Editing an antibody Fv against AfsQ1

The target is the transcriptional regulatory protein AfsQ1, represented by this sequence: MSPTSLLVVEDESIVAMDIKHRAEGLGYRVVGIAASGEDAIKLAREEKPDLVLMDIVLKGEMDGIEAAEVIREEMDIPVVYLTAYSDEKPSAVPSSPGPSVTS

The starting Fv has a heavy chain (HC) and a light chain (LC), each numbered sequentially: VH: EVQLQQSGAELVKPGASVKLSCTASGFTSISSYAHWVKQRPEQGLEWIGRIFLDTGTVKYDPKFQGKATITADTSSNAAYLQLSSLTSEDTAVYFCARSEDFTYYWGQGTLVTVSS VL: DIVLTQSPASLAVSLGQRATISCRASESDPHDGHNKLHWYQQKPGQPPKLLIYRVSNLASGIPTRFSGSGSRTDFTLTINPVEADDVATYYCQQIIVGISAFGGGTKLEIK

Predicted structure:
Amino acid sequence: MSPTSLLVVEDESIVAMDIKHRAEGLGYRVVGIAASGEDAIKLAREEKPDLVLMDIVLKGEMDGIEAAEVIREEMDIPVVYLTAYSDEKPSAVPSSPGPSVTS
Amino acid sequence: EVQLQQSGAELVKPGASVKLSCTASGFTSISSYAHWVKQRPEQGLEWIGRIFLDTGTVKYDPKFQGKATITADTSSNAAYLQLSSLTSEDTAVYFCARSEDFTYYWGQGTLVTVSS
Amino acid sequence: DIVLTQSPASLAVSLGQRATISCRASESDPHDGHNKLHWYQQKPGQPPKLLIYRVSNLASGIPTRFSGSGSRTDFTLTINPVEADDVATYYCQQIIVGISAFGGGTKLEIK
Repeated sequence: MSPTSLLVVEDESIVAMDIKHRAEGLGYRVVGIAASGEDAIKLAREEKPDLVLMDIVLKGEMDGIEAAEVIREEMDIPVVYLTAYSDEKPSAVPSSPGPSVTS
Repeated sequence: EVQLQQSGAELVKPGASVKLSCTASGFTSISSYAHWVKQRPEQGLEWIGRIFLDTGTVKYDPKFQGKATITADTSSNAAYLQLSSLTSEDTAVYFCARSEDFTYYWGQGTLVTVSS
Repeated sequence: DIVLTQSPASLAVSLGQRATISCRASESDPHDGHNKLHWYQQKPGQPPKLLIYRVSNLASGIPTRFSGSGSRTDFTLTINPVEADDVATYYCQQIIVGISAFGGGTKLEIK
């Protein structure tokens, strides 16, 4: 079986790369990084990841909650939110690789 | 260049409904938004809601829930605002706007007058 | 509900001086660095025009004499120096999770 694939949605590139490296260290395959909700929807359609890691607050016009609604409803892909104000580092990366549903 | 053309002024009776249109000419992207904004005479701006053209998903200000219905037709580059159960409080200019990545294109506004 | 309170409701400023307009929000954005608080200018008979997005970013084509600042619930638009073309009404707008509201507006006049 291939590693569980992730899409990372984070508009700060250094933070996004840190999440990617930590996820890869846990055995995930990161198929893309999106910096906006609109781009996240596009990449999720294209890459069909098993899971999306989503920042709630994004710089673009769409926030992560709206993007997550589209991705869950249109594509049936689970979305896990990244928390920023209760955590100085994003820590939402699942501890074990594998399919999960977070609706 | 993108330009928005809104439908013409409306004079309507209380209790009726009206449907306003806003048509873009020029480039439009489905990864963009159409907004509706109300402005009563000599008053401030009120955000009604917006539609994401990619998904058709609409967000409304809670006080316009049940009053306003926002739709779009991407094949004709049009967004619509329907207002129901009209009262004198609905007399206003209604602006449409299209936005993508904080670039905005505004229509000229449509005056709706609800005569009592 | 998002409620924005602008102050003052009207402001008269001499040409060349500084104008300061305040916007206070009833709710804060949980991510301060990504506050979606915007400022618009509206002249009579015209649609609104975006000046500042996300607190402090100048929109395309807007002169640097316009600036924005603030965080959490307290935000400020500064015009320095004020020019005759700045006679208009100014609105703040906040967006939280796709829901938006405008402030009541501040009318700027020249003394």

All structures and outcomes here are computed predictions, and none has been tested at the bench.

We begin with HC Asp101Tyr in CDR-H3, where the aspartate's backbone hydrogen-bonds to target Glu61. Predicted binding under this edit is severely impaired. The model cannot place the variant reliably, so there are no new contacts to interpret. One possibility is that a bulky ring disturbs the loop that presents this backbone to the target. The starting design remains the parent sequence.

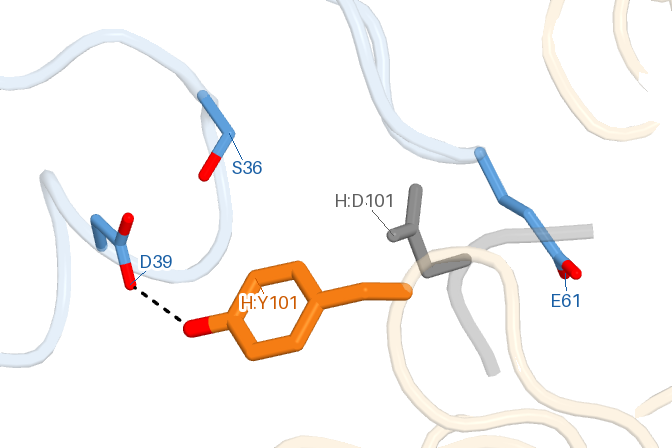
HC Asp101Tyr is shown with the old side chain in gray, the new one in orange, and target Ser36, Asp39 and Glu61 in blue. Dashes in these pictures mark polar contacts in a single prediction; some don't hold up in repeat predictions, and the text doesn't count them.

HC Tyr33Gln replaces a CDR-H1 tyrosine that hydrogen-bonds to target Glu38 and rests against both Glu38 and Glu61. From what the model says, the edit likely diminishes binding greatly, and it is dropped. No dependable arrangement of the complex emerges. Glutamine can still form hydrogen bonds, but its flexible side chain is probably a poor substitute for a rigid ring with a hydroxyl at its tip.

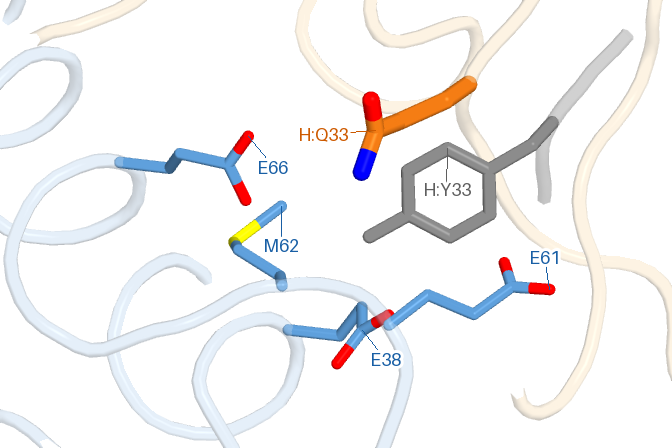
HC Tyr33Gln is shown with target Glu38, Glu61, Met62 and Glu66.

HC Lys59Tyr changes a CDR-H2 lysine that lies against target Glu66. In terms of predicted binding, this makes the binder far inferior to the parent sequence, so the lysine stays. The variant's position on the target is uncertain. Because this target helix is rich in glutamate, losing a positive charge is a plausible cost, although the ring's bulk could also matter.

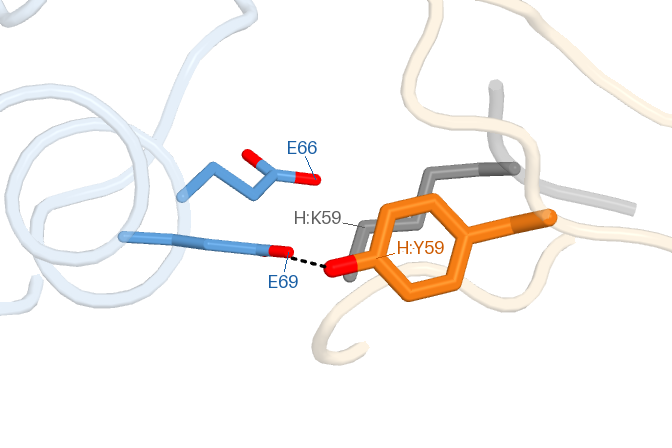
HC Lys59Tyr is shown with target Glu66 and Glu69.

HC Ser99Thr adds a methyl group to a CDR-H3 serine that hydrogen-bonds to target Glu61. In this variant, modelled recognition of the target is much poorer than in the parent sequence. The structure is too uncertain to show what the threonine touches. Since the hydroxyl is retained, the likely difficulty is the branch beside it, which may not fit. Serine is kept.

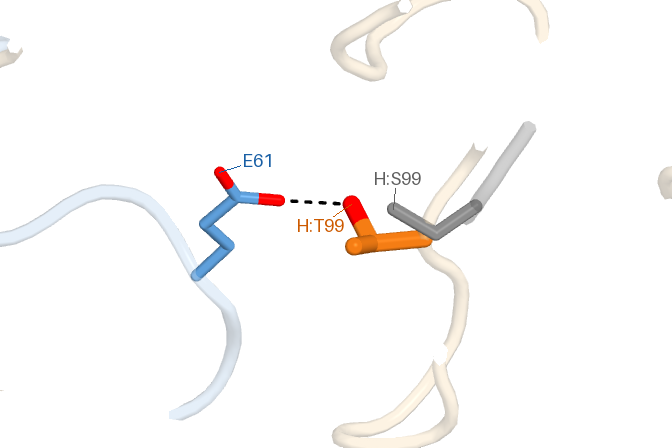
HC Ser99Thr is shown with target Glu61.

HC Ser31Lys alters a CDR-H1 serine that has no consistent contact with the target. Predicted binding under this edit is essentially preserved. The lysine reaches target Glu38 and forms a salt bridge with target Asp39. Such a bridge may earn little if water already satisfies both charges and a long side chain must give up its freedom to form it. With no clear gain, the edit is not carried forward.

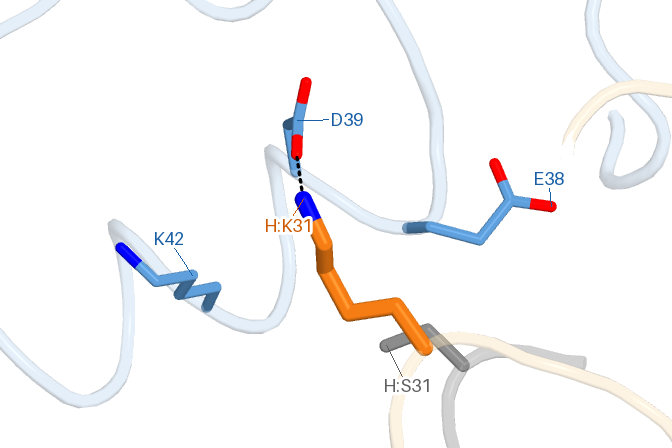
HC Ser31Lys is shown with target Glu38, Asp39 and Lys42.

HC Glu100His replaces a CDR-H3 glutamate that only grazes target Glu61. From what the model says, this likely has little effect on binding, and the parent sequence stands. The histidine is just as marginal a contact. Removing one acid near another might seem helpful, but this side chain probably contributes little to the interface in either form.

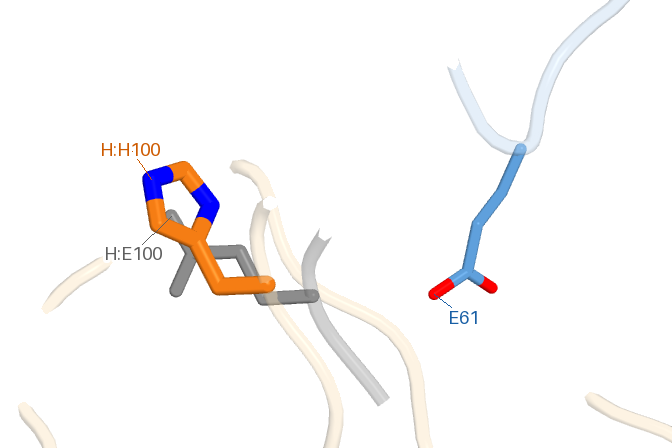
HC Glu100His is shown with target Glu61.

HC Tyr33Phe keeps the ring that lies against target Glu38 and Glu61 and removes the hydroxyl available to bond with Glu38. The edit presumably makes the binder inferior to the parent sequence in modelled binding, so it is set aside. Again the complex has no trustworthy geometry. Phenylalanine costs less than glutamine does, which suggests that both the ring and the hydroxyl contribute.

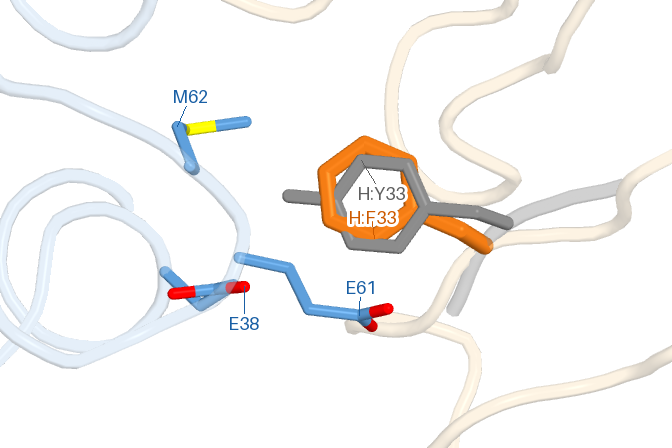
HC Tyr33Phe is shown with target Glu38, Glu61 and Met62.

HC Thr57Trp changes a CDR-H2 threonine that makes no sustained contact with the target. In this variant, predicted recognition is greatly improved over the parent sequence. The tryptophan lies along a target helix, against Glu69, Val70, Glu73 and Glu74. Elsewhere, HC Phe52 gains contact with target Ile41, and LC Val97 with target Glu66. The broad indole probably spans a gap that threonine leaves open, covering the valine and the hydrocarbon stems of the glutamates. Even an acidic surface offers nonpolar atoms to a ring. This variant becomes the parent sequence.

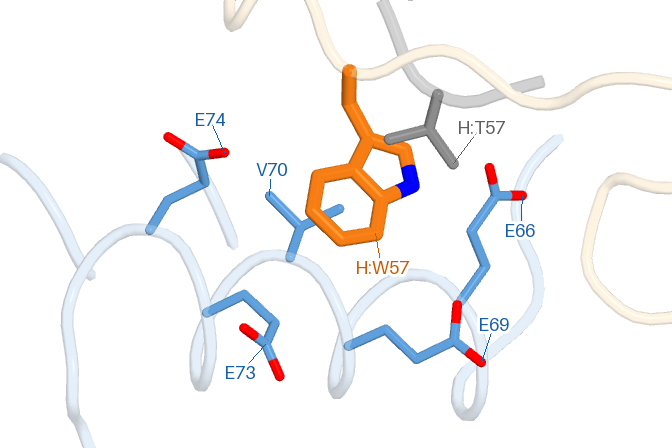
HC Thr57Trp is shown with target Glu66, Glu69, Val70, Glu73 and Glu74.

LC Gly98Arg replaces a CDR-L3 glycine that brushes target Glu66. Predicted binding under this edit is impaired, so glycine stays. The arginine forms no salt bridge and only skims target Ile65. HC Lys59 loses the salt bridge it has with target Glu69 in the parent sequence, while LC His31 parts from target Ile65 and LC His34 from target Lys59. Making room for arginine may shift the whole Fv on the target.

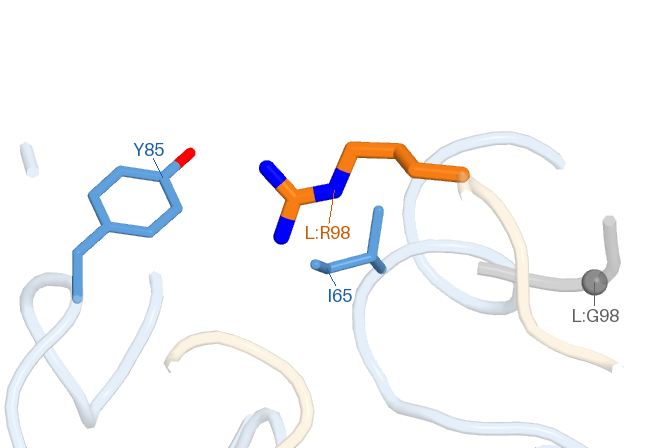
LC Gly98Arg is shown with target Ile65 and Tyr85, with the old binder laid onto the new pose.

LC His31Tyr edits a CDR-L1 histidine that now sits against target Ile56, Asp63 and Ile65. From what the model says, the edit likely enhances binding. The tyrosine keeps target Ile56 and Ile65, leaves Asp63, and reaches Ala84 and Tyr85. HC Glu100 also gains a backbone hydrogen bond to target Glu61. The larger aromatic side chain probably suits this mostly nonpolar patch better than the polar imidazole does. The parent sequence now carries HC Thr57Trp + LC His31Tyr.

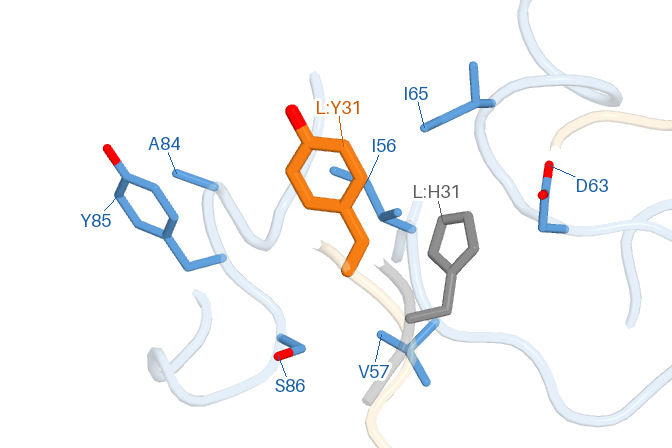
LC His31Tyr is shown with target Ile56, Asp63, Ile65, Ala84 and Tyr85.

LC Lys36Leu replaces a CDR-L1 lysine that hydrogen-bonds to the backbone of target Leu58 and Gly60 and leans on Glu61. In terms of expected binding, this makes the binder inferior to the parent sequence, and the edit is discarded. Leucine hardly reaches target Glu61, and its side chain cannot donate hydrogen bonds. Other contacts shuffle, with HC Trp57 gaining a hydrogen bond to target Glu74 and HC Phe52 losing target Ile41. The lysine's amino group probably helps hold the target loop by its carbonyls.

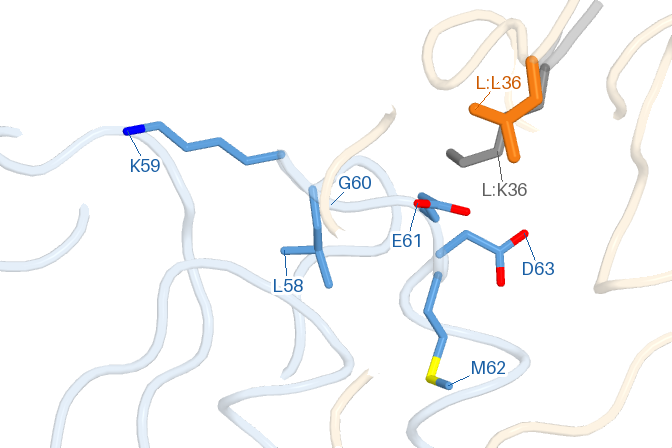
LC Lys36Leu is shown with the target loop from Leu58 to Asp63.

HC Ser99Thr is now tried in the updated parent sequence, where the serine still hydrogen-bonds to target Glu61. In this variant, computed recognition is far poorer. This time the contacts can be read: threonine loses the hydrogen bond and scarcely meets Glu61. Packing is also lost between HC Tyr33 and target Glu38, HC Trp57 and target Glu74, and HC Lys59 and target Glu66. A small misfit here seems to spread across the interface, so serine remains.

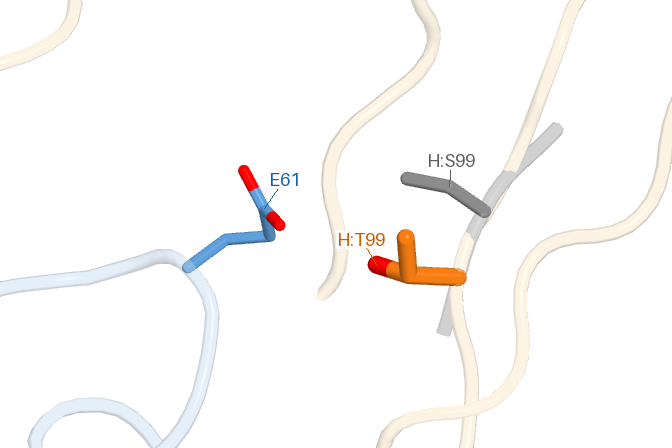
HC Ser99Thr is shown beside target Glu61.

HC Trp57Thr restores the starting residue, removing the indole from target Glu69, Val70, Glu73 and Glu74. Predicted binding under this edit is sharply impaired. Threonine makes only glancing contact with target Val70 and Glu74. HC Tyr33 loses target Met62, HC Phe52 loses target Ile41, and HC Glu100 loses its backbone bond to target Glu61. The tryptophan appears to steady contacts beyond its own, even with LC Tyr31 present, and it is retained.

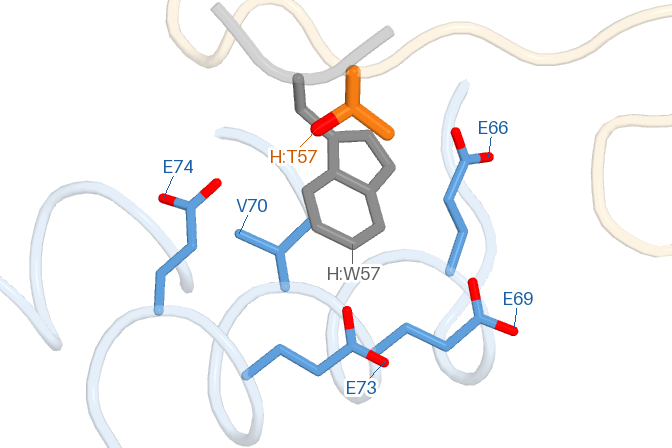
HC Trp57Thr is shown with target Glu66, Glu69, Val70, Glu73 and Glu74.

HC Ser99Asn swaps the serine that bonds to target Glu61 for a residue bearing an amide. From what the model says, this likely diminishes binding by a large margin, and the parent sequence is unchanged. Asparagine makes only faint contact with Glu61. HC Tyr104 and LC Lys36 gain hydrogen bonds to that target residue, but HC Tyr33 loses its hold on target Glu38 and HC Trp57 loses target Glu74. Together with threonine, this suggests that polarity is not enough and that the site needs serine's small size.

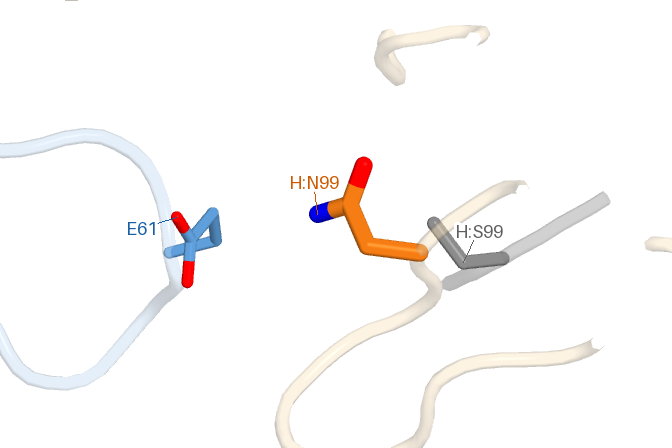
HC Ser99Asn is shown with target Glu61.

HC Asp101Arg reverses the charge of a residue whose backbone bonds to target Glu61. The edit presumably makes the binder inferior to the parent sequence in predicted binding, so aspartate stays. Arginine keeps its own backbone bond to target Glu61, and HC Tyr104 gains a hydrogen bond there, but HC Glu100 and HC Phe102 lose theirs. As with tyrosine, a larger side chain may reshape CDR-H3, outweighing any attraction to the acidic target.

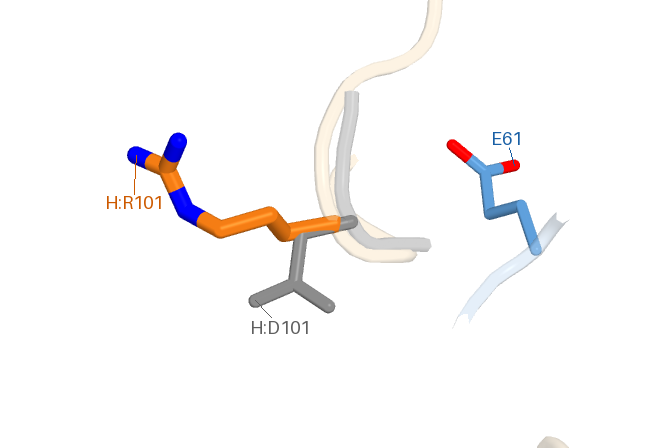
HC Asp101Arg is shown with target Glu61.

HC Trp57Phe puts a smaller aromatic ring where the indole covers target Glu69, Val70, Glu73 and Glu74. In this variant, predicted recognition is poorer than in the parent sequence, so tryptophan is kept. Phenylalanine holds target Val70 and Glu74 but misses Glu69 and Glu73. Backbone bonds also disappear from HC Glu100 and HC Asp101 to target Glu61, and from LC Gly98 to target Glu66. The loss is milder than with threonine, suggesting that the benefit grows with the area of helix covered.

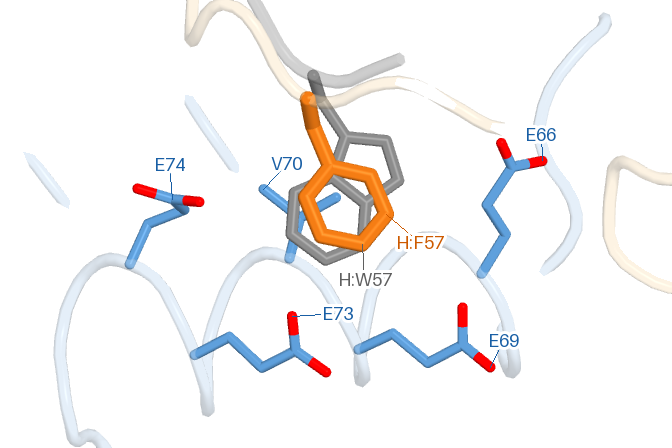
HC Trp57Phe is shown with target Glu66, Glu69, Val70, Glu73 and Glu74.

HC Thr55Lys changes a CDR-H2 threonine in light contact with target Ile41, Arg45, Val70 and Glu74. Predicted binding under this edit is severely impaired, and it is not adopted. The model finds no convincing placement, so contacts cannot explain the result. A long cation might crowd this spot or repel target Arg45, the salt-bridge partner of HC Asp54.

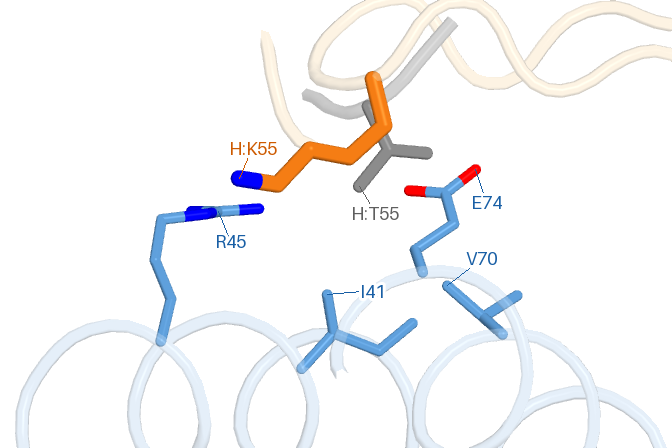
HC Thr55Lys is shown with target Ile41, Arg45, Val70 and Glu74, with the variant laid onto the earlier design's pose.

The best design overall carries HC Thr57Trp + LC His31Tyr. It is predicted to bind far better than the starting Fv, with a confidently modelled interface.

Its sequence is: VH: EVQLQQSGAELVKPGASVKLSCTASGFTSISSYAHWVKQRPEQGLEWIGRIFLDTGWVKYDPKFQGKATITADTSSNAAYLQLSSLTSEDTAVYFCARSEDFTYYWGQGTLVTVSS VL: DIVLTQSPASLAVSLGQRATISCRASESDPYDGHNKLHWYQQKPGQPPKLLIYRVSNLASGIPTRFSGSGSRTDFTLTINPVEADDVATYYCQQIIVGISAFGGGTKLEIK

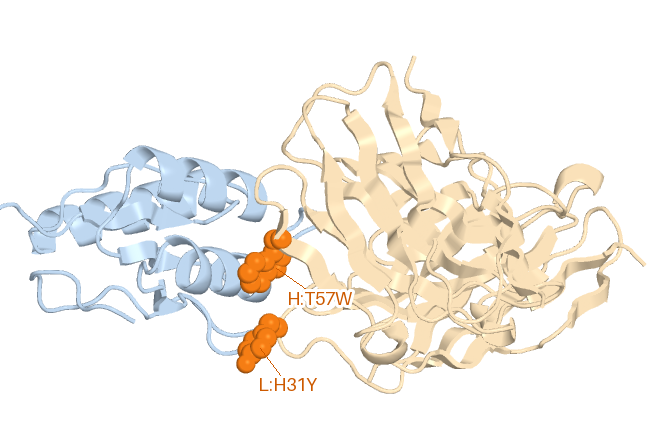
The whole final complex is shown with the target in pale blue, the binder in pale orange, and the side chains that differ from the start as orange spheres.

For this target, the predictions favor broad aromatic side chains on two patches. At HC 57, tryptophan covers the target helix from Glu69 to Glu74 better than phenylalanine or threonine. At LC 31, tyrosine suits the surface formed by target Ile56, Ile65, Ala84 and Tyr85.

They also favor preserving the polar network around target Glu61. That means a small serine at HC 99, aspartate at HC 101 within a loop that bonds through its backbone, and lysine at LC 36 for the target's backbone. HC 33 does best as tyrosine, offering both ring and hydroxyl to target Glu38, and HC 59 as lysine beside target Glu66 and Glu69. The final model also has salt bridges from HC Arg50 to target Glu66 and from HC Asp54 to target Arg45, though no edit tests them directly.

The predictions disfavor enlarging HC 99 or HC 101, and they do not reward adding positive charge simply because the target is acidic. Lysine at HC 31 brings no clear benefit, while arginine at LC 98 or HC 101 and lysine at HC 55 all weaken predicted binding.